A binder for this site has to cover exposed hydrophobic side chains on a helix while accommodating acidic and basic residues close by. Burying nonpolar surface is generally favorable, but taking water away from a charge is costly unless a polar partner replaces it. The target is homeodomain-only protein-like isoform X6 from Elasmobranchii, possibly one domain of it, and the binder is a nanobody.

Target sequence: MEATALEPGAMHRGTAGNCDPLATLKADQIQLLEDNFARRRQPDASSLMLISAECGLTEEATALWFKQRNAKWRQSEGFPPESTSVKD

Starting nanobody: QVQLQESGGGLVQAGGSLRLSCAASGSSLSSYVVGWYRQAPGKEREFVAGITRRGYTVYADSVKGRFTISRDNDTVYLQMNSLKPEDTAVYYCAADRYTISSDEDDNAYWGQGTQVTVSS

The two are predicted to dock like this:
């Protein structure tokens, strides 16, 4: 069930690495982002503007980081066997 | 614990200027992200401007070019120029170690607010 093969779309994204600011985050940027995630997993618009300014990232890159980090957090809580299972 | 106090509000004619100040009692603001939110009657609180611990500044589009946020170790200032009637609101200072938010439960500290009224 857990696929290890990459889809063609994922390969396309991998070859466009110059446009991925999240691929080259420094340790202090990561620490600041993780500290904010621990405080509030979904920052609002003003929070994102300020986090972005402190990290030296665009607001779009910062929002993407939080989206991806939330997905990782959800996965660490346990991957349900059925995401749409009906109770009963 | 730390208490924030805003000052500098008041009544001013359109086109005028005001300078708001935010200070913490018994502490400095140098290790905090600080900023300003405003709330007009019947509207949601909105972000105005913020300044990071390292001094980077961020502005809402509606005030960009007219307002300037700055800080020294103890005090954060909001210089408001070219004021318009739509700037009329209660202005709140907020502070937090990492970032600030419009959600009052998320910030370590809020001020009580200062009224700014811009008449036409």
């Amino acid at each position: 069930m857990e696929a290890t093969a990459l889809e063609p779309g994922a390969m396309h994204r991998g070859t466009a690495g110059n446009c991925d600011p999240l691929a080259t985050l420094k340790a202090d940027q990561i620490q600041l982002l993780e500290d904010n995630f621990a405080r509030r997993r979904q920052p609002d618009a003003s929070s994102l503007m300020l986090i972005s300014a402190e990290c030296g990232l665009t607001e779009e890159a910062t929002a993407l980081w939080f989206k991806q980090r939330n997905a990782k957090w959800r996965q660490s809580e346990g991957f349900p066997p059925e995401s749409t299972s009906v109770k009963d | 614990q730390v208490q924030l106090q805003e000052s500098g509000g008041g009544l001013v004619q359109a086109g005028g200027s005001l300078r708001l100040s935010c200070a913490a009692s018994g502490s400095s603001l140098s290790s905090y992200v600080v900023g300003w939110y405003r709330q007009a009657p019947g509207k949601e609180r909105e972000f105005v401007a913020g300044i990071t611990r390292r001094g980077y500044t961020v502005y809402a589009d509606s005030v960009k070019g007219r307002f300037t946020i700055s800080r020294d170790n103890d005090t954060v200032y909001l210089q408001m120029n070219s004021l318009k009637p739509e700037d009329t609101a209660v202005y709140y200072c907020a502070a937090d170690r990492y970032t600030i938010s419009s959600d009052e439960d998320d910030n370590a500290y809020w001020g009580q607010g200062t009224q700014v009224t811009v008449s036409s």

All structures and binding changes here are computational predictions, not experimental observations. Numbering is sequential along each chain, and residues belong to the nanobody unless marked as the target's.

At the start, Val33, Phe47, Val58 and Ile100 surround target Leu50, and framework Tyr37 hydrogen-bonds to target Ser46. CDR2 meets target Ala53 and Glu54. In CDR3, Asp96 pairs with target Arg39, while Asp103 and Asp106 pair with target Arg40.

The first mutant combines Ile100Val and Asn107Val and is predicted to be beneficial. Valine keeps the backbone hydrogen bond from position 100 to target Ser47 but no longer rests on target Leu50, and position 107 loses a glancing contact with target Arg39. These contacts do not explain the gain. The mutant becomes the working design, on which further mutations are made.

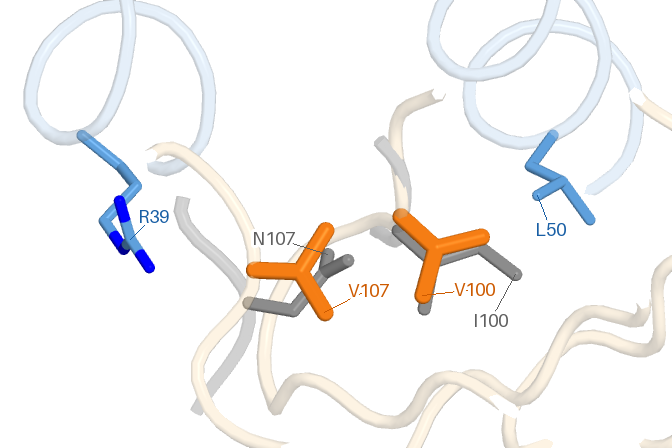
Ile100Val and Asn107Val with target Arg39 and Leu50; old side chains are gray, new ones orange and target residues blue. Here and below, any dashes link polar atoms that lie close in one sampled model; the text goes by what most predictions agree on, which may be fewer bonds.

Asp96Tyr with Tyr98Asp comes out far behind in the prediction and is discarded. Asp96 forms a salt bridge with target Arg39, and Tyr98 lies against target Asp35. The mutant cannot be placed reliably, but losing that bridge and setting one acid beside another could both contribute.

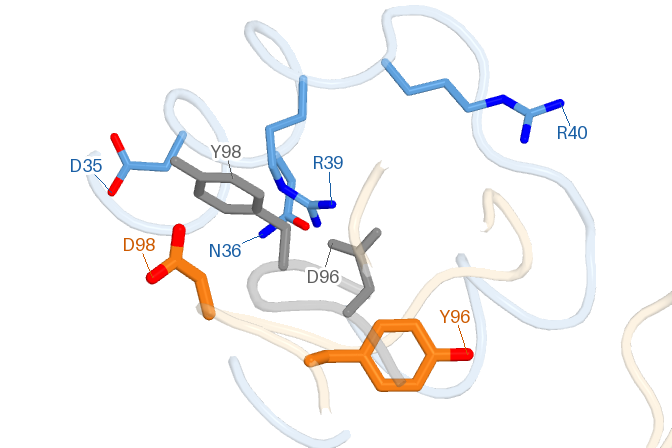
Asp96Tyr and Tyr98Asp with target Asp35, Asn36, Arg39 and Arg40.

For Arg53Gln, Tyr98Lys and Ser102Asp together, the predicted effect is strongly negative, with no dependable binding geometry. The original residues respectively graze target Glu54, lean on target Asp35 and hydrogen-bond to target Asp44. Repulsion between Asp102 and target Asp44 is plausible, though the three effects cannot be separated.

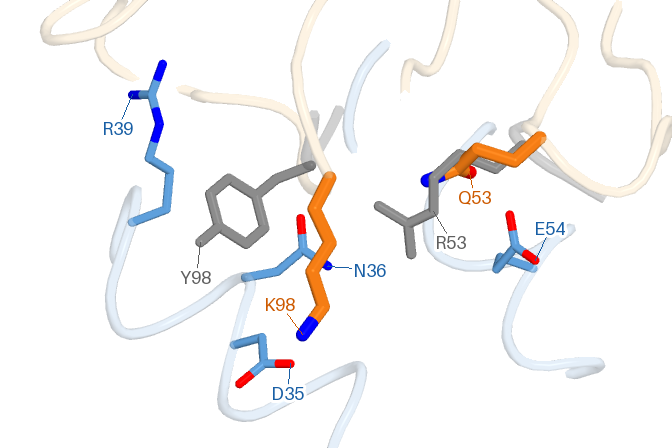
Tyr98Lys and Arg53Gln overlaid on the earlier pose, with target Asp35, Asn36, Arg39 and Glu54.

Asp106Tyr is expected to help, and it enters the working design. Position 106 gives up its salt bridge with target Arg40, yet still lies against that residue and keeps its backbone hydrogen bond to target Arg39. An aromatic ring offers arginine a broad surface, which may be worth more here than an ion pair competing with water.

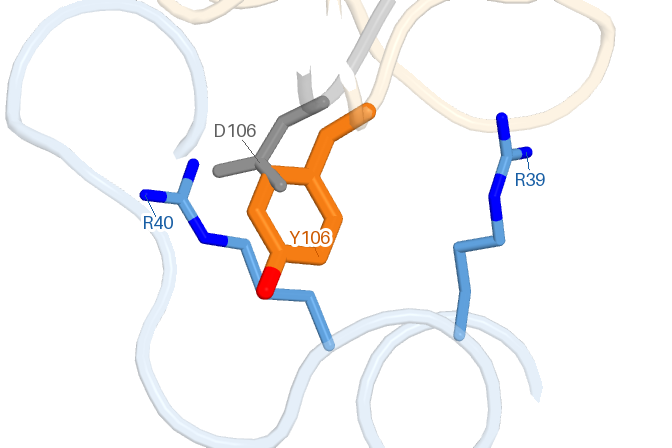
Asp106Tyr with target Arg39 and Arg40.

The combination of Tyr56Arg, Tyr98Lys and Ser102Ala comes out ahead in the prediction. Arg56 preserves the contact with target Ala53 and adds a hydrogen bond to its backbone. Lys98 lies against target Asp35, a complementary charge, but also against the like-charged target Arg39. Ala102, lacking a hydroxyl, holds target Asp44 only through its backbone. Elsewhere, Thr52 loses its hydrogen bond to target Glu54, and Asp103 its salt bridge to target Arg40. The new interactions may outweigh these losses, but no single mutation can be credited. All three are carried forward.

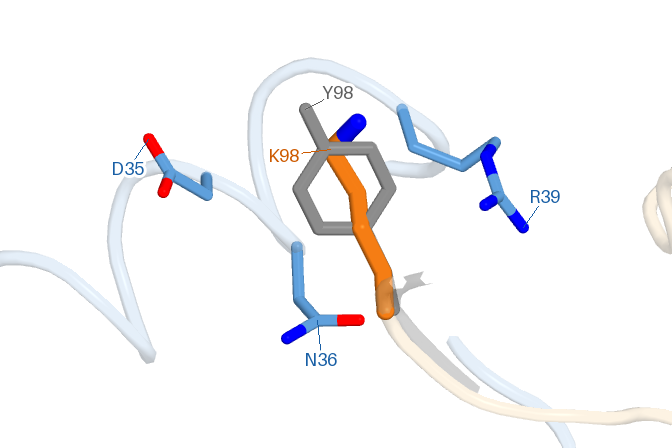
Tyr98Lys with target Asp35, Asn36 and Arg39.

Ile51Leu, Asp103Asn and Tyr106Phe are jointly predicted to be deleterious and are dropped. Positions 51 and 103 remain marginal to the interface. Phe106 keeps the backbone bond to target Arg39 but, unlike tyrosine in the working design, no longer packs against it. Arg54 gains a salt bridge to target Asp28 and a backbone hydrogen bond to target Glu54, and Lys98 escapes the charge of target Arg39, so the contacts give no clear reason for the decline.

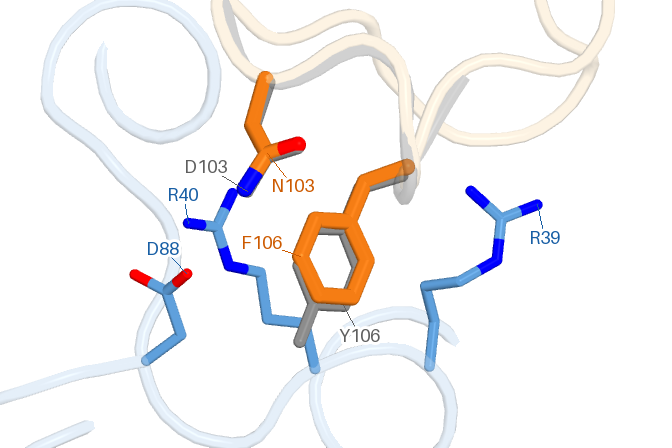
Tyr106Phe and Asp103Asn with target Arg39, Arg40 and Asp88.

Arg54Thr is predicted to be neutral. Threonine loses arginine's hydrogen bond to the backbone of target Glu54 and finds no lasting replacement, suggesting that this bond contributes little. The working design keeps Arg54.

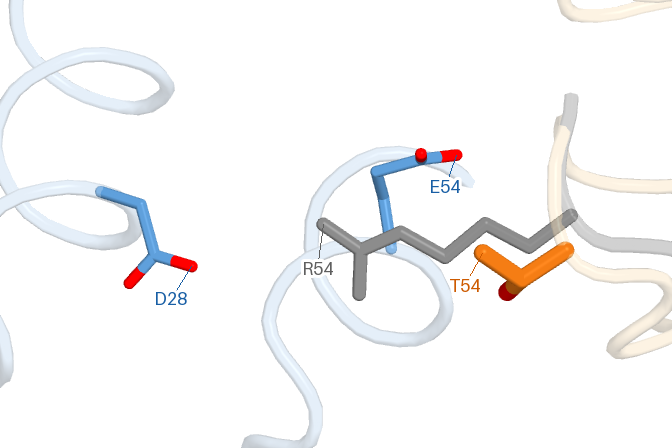
Arg54Thr with target Asp28 and Glu54.

Gly50Arg with Val100Asp is expected to hurt badly, and no credible complex emerges. Gly50 just reaches target Leu50, and the Val100 backbone bonds to target Ser47. Arginine may not fit in glycine's space, and both mutations bring charge toward a hydrophobic patch.

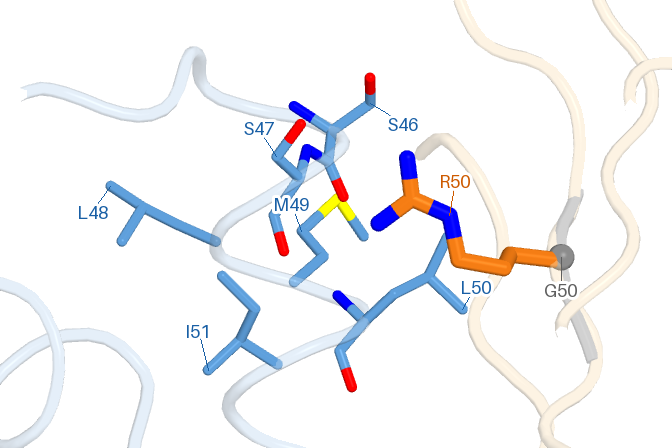
Gly50Arg overlaid on the earlier pose, with target Ser46 through Ile51.

Gly50Val alone has a strongly negative predicted effect. With even a modest nonpolar side chain beside target Leu50, the nanobody cannot be positioned with confidence. Glycine's faint contact therefore probably reflects a close approach with no room to fill.

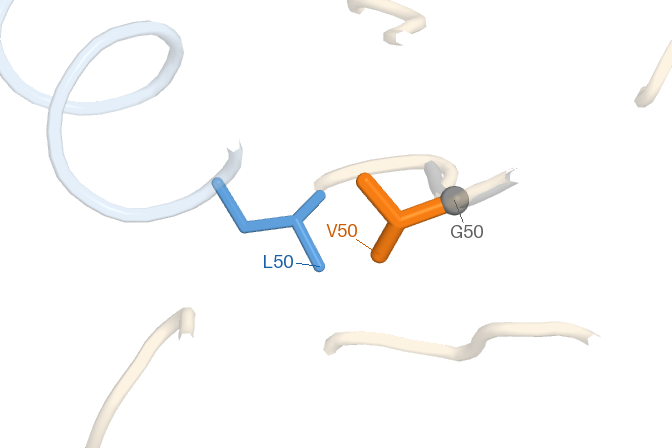
Gly50Val overlaid on the earlier pose, with target Leu50.

Val100Gln plus Tyr106Trp comes out behind in the prediction. Position 100 loses its backbone bond to target Ser47. Trp106 lies against target Asp35, Asn36 and Arg39, giving up tyrosine's backbone bond and its contact with target Arg40. The nanobody shifts: Val33 reaches target Glu54, but Tyr37 leaves target Ser46 and Arg54 loses its bond to target Glu54. Either larger side chain might drive this rearrangement, and neither is kept.

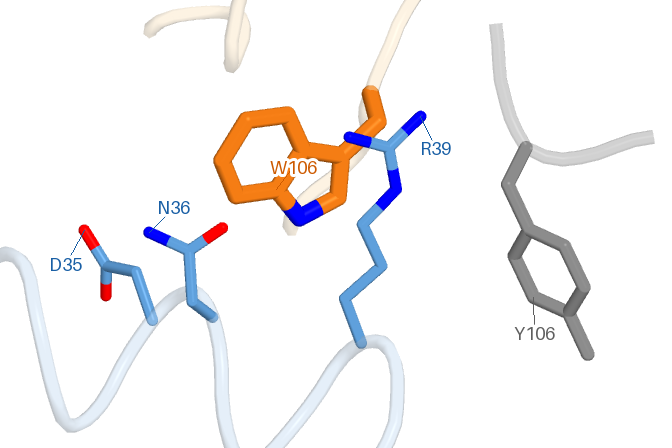
Tyr106Trp with target Asp35, Asn36 and Arg39, the old binder overlaid on the new pose.

Arg53Lys with Tyr106Phe comes out about level in the prediction and is not adopted. Lys53 only brushes target Glu54, where arginine makes a salt bridge. Phe106 loses packing against target Arg39 but retains the backbone bond and the contact with target Arg40. Neither that bridge nor the tyrosine hydroxyl appears essential.

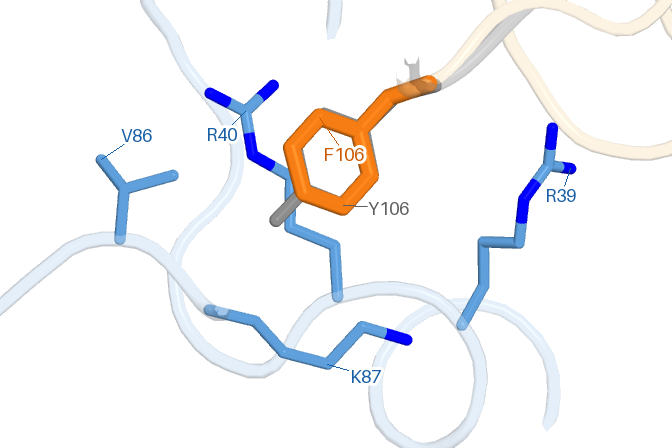
Tyr106Phe with target Arg39, Arg40, Val86 and Lys87.

A mutant carrying Gly50Ile, Arg53Ser and Val58Leu is predicted to be highly deleterious. It removes the arginine paired with target Glu54 and enlarges the residue covering target Met49 and Leu50. Its geometry is unresolved, but given Gly50Val, crowding at position 50 could suffice.

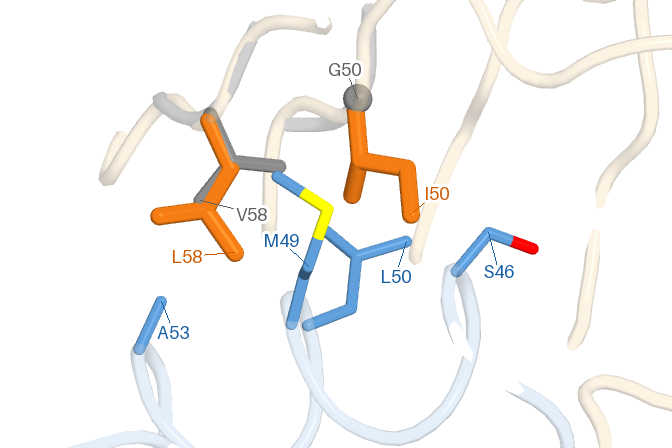
Val58Leu and Gly50Ile overlaid on the earlier pose, with target Ser46, Met49, Leu50 and Ala53.

Gly50Val with Asp96Trp falls far behind in the prediction, without a trustworthy structure. It adds bulk beside target Leu50 and removes the acid facing target Arg39. Since Gly50Val is damaging alone, this says little about position 96.

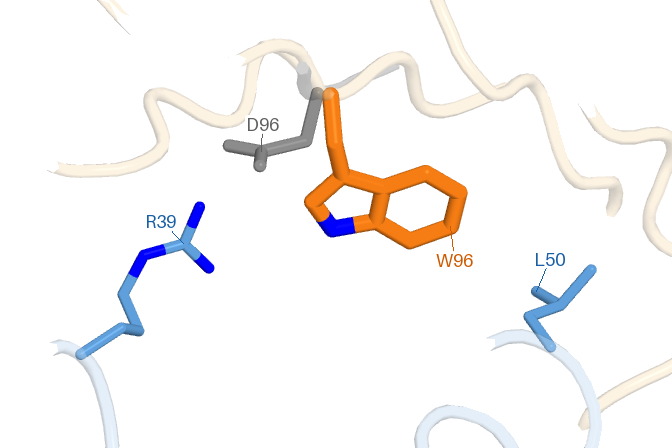
Asp96Trp overlaid on the earlier pose, with target Arg39 and Leu50.

The predicted effect of Gly50Phe with Asp103Glu is strongly negative. No reliable complex is available to inspect, but Asp103 only skims target Arg40 and Asp44, and glutamate preserves its charge. A ring forced against target Leu50 is the likelier cause.

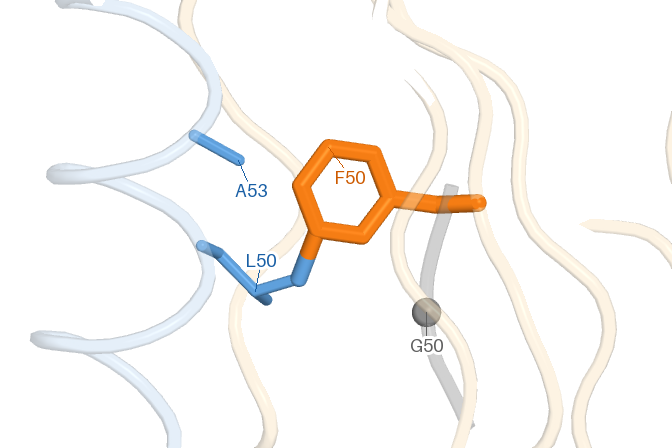
Gly50Phe with target Leu50 and Ala53.

Asp96Trp by itself is expected to hurt severely, leaving the binding geometry uncertain. Tryptophan cannot replace the salt bridge to target Arg39. This isolates position 96 as sensitive, although lost charge and added bulk both remain possible explanations.

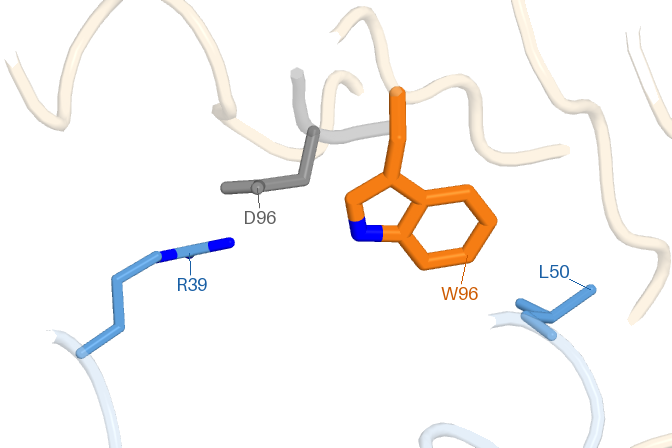
Asp96Trp with target Arg39 and Leu50.

Together, Lys98Tyr, Glu104Thr and Tyr106Asp have a negative predicted effect. Tyr98 touches target Asp35 and Arg39 without lysine's charge conflict, and position 104 has no stable contact either way. Asp106 and Asp103 regain salt bridges to target Arg40, while position 106 stops packing against target Arg39. Losing the ring is a plausible cause, consistent with Asp106Tyr alone: extra salt bridges need not improve a design.

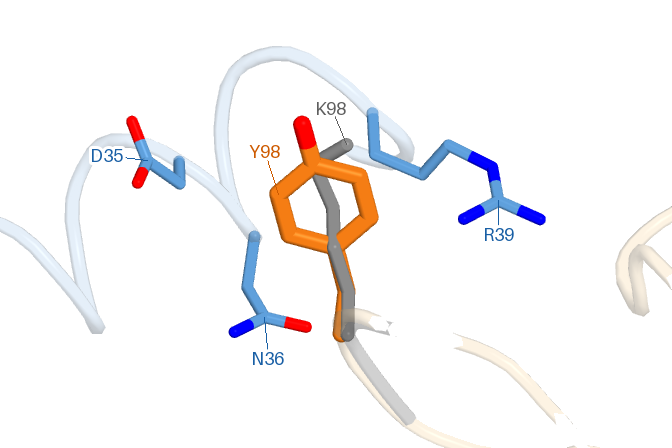
Lys98Tyr with target Asp35, Asn36 and Arg39.

Tyr59Phe is predicted to be neutral and is not retained. Either ring only grazes target Met49. Arg54 loses its bond to the backbone of target Glu54, again at little apparent cost.

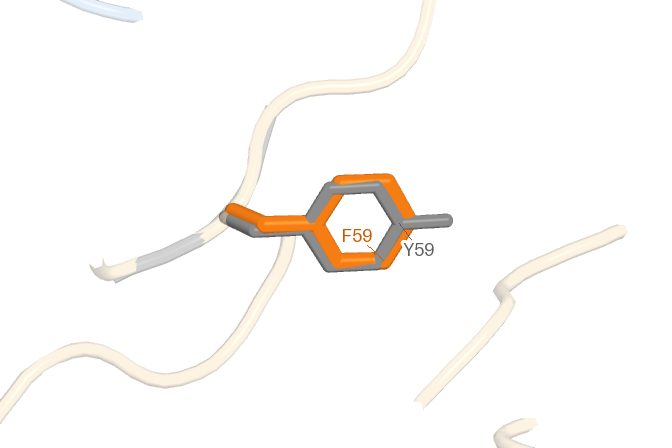
Tyr59Phe, with no target residue close enough to draw.

The best design overall carries Tyr56Arg, Tyr98Lys, Ile100Val, Ser102Ala, Asp106Tyr and Asn107Val. It comes out far ahead of the start in the prediction, with moderate confidence in its modelled interface.

Final nanobody: QVQLQESGGGLVQAGGSLRLSCAASGSSLSSYVVGWYRQAPGKEREFVAGITRRGRTVYADSVKGRFTISRDNDTVYLQMNSLKPEDTAVYYCAADRKTVSADEDYVAYWGQGTQVTVSS

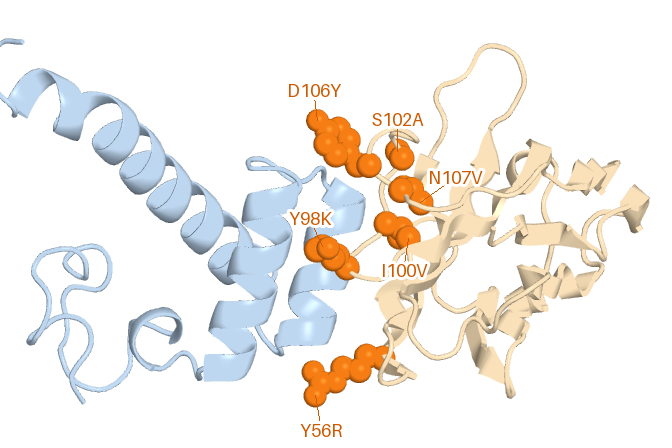
The final complex, with the target pale blue, the binder pale orange and side chains that differ from the start as orange spheres.

The predictions favor a binder that fits closely over target Ser46, Met49 and Leu50, using Val33, Tyr37, Phe47 and Val58, with glycine at position 50 apparently leaving the necessary room. At target Arg39 and Arg40, they favor aspartate at 96 and a tyrosine or phenylalanine ring at 106. Residues 99 to 102 supply hydrogen bonds to target Arg40, Asp44 and Ser47. Arg56, Lys98, Val100 and Ala102 are favored too, though only as parts of combinations, while positions 54 and 59 tolerate the substitutions tried. The predictions argue most strongly against adding a side chain at 50 or replacing Asp96 with a bulky aromatic, and more tentatively against polar replacements at 100 or tryptophan at 106.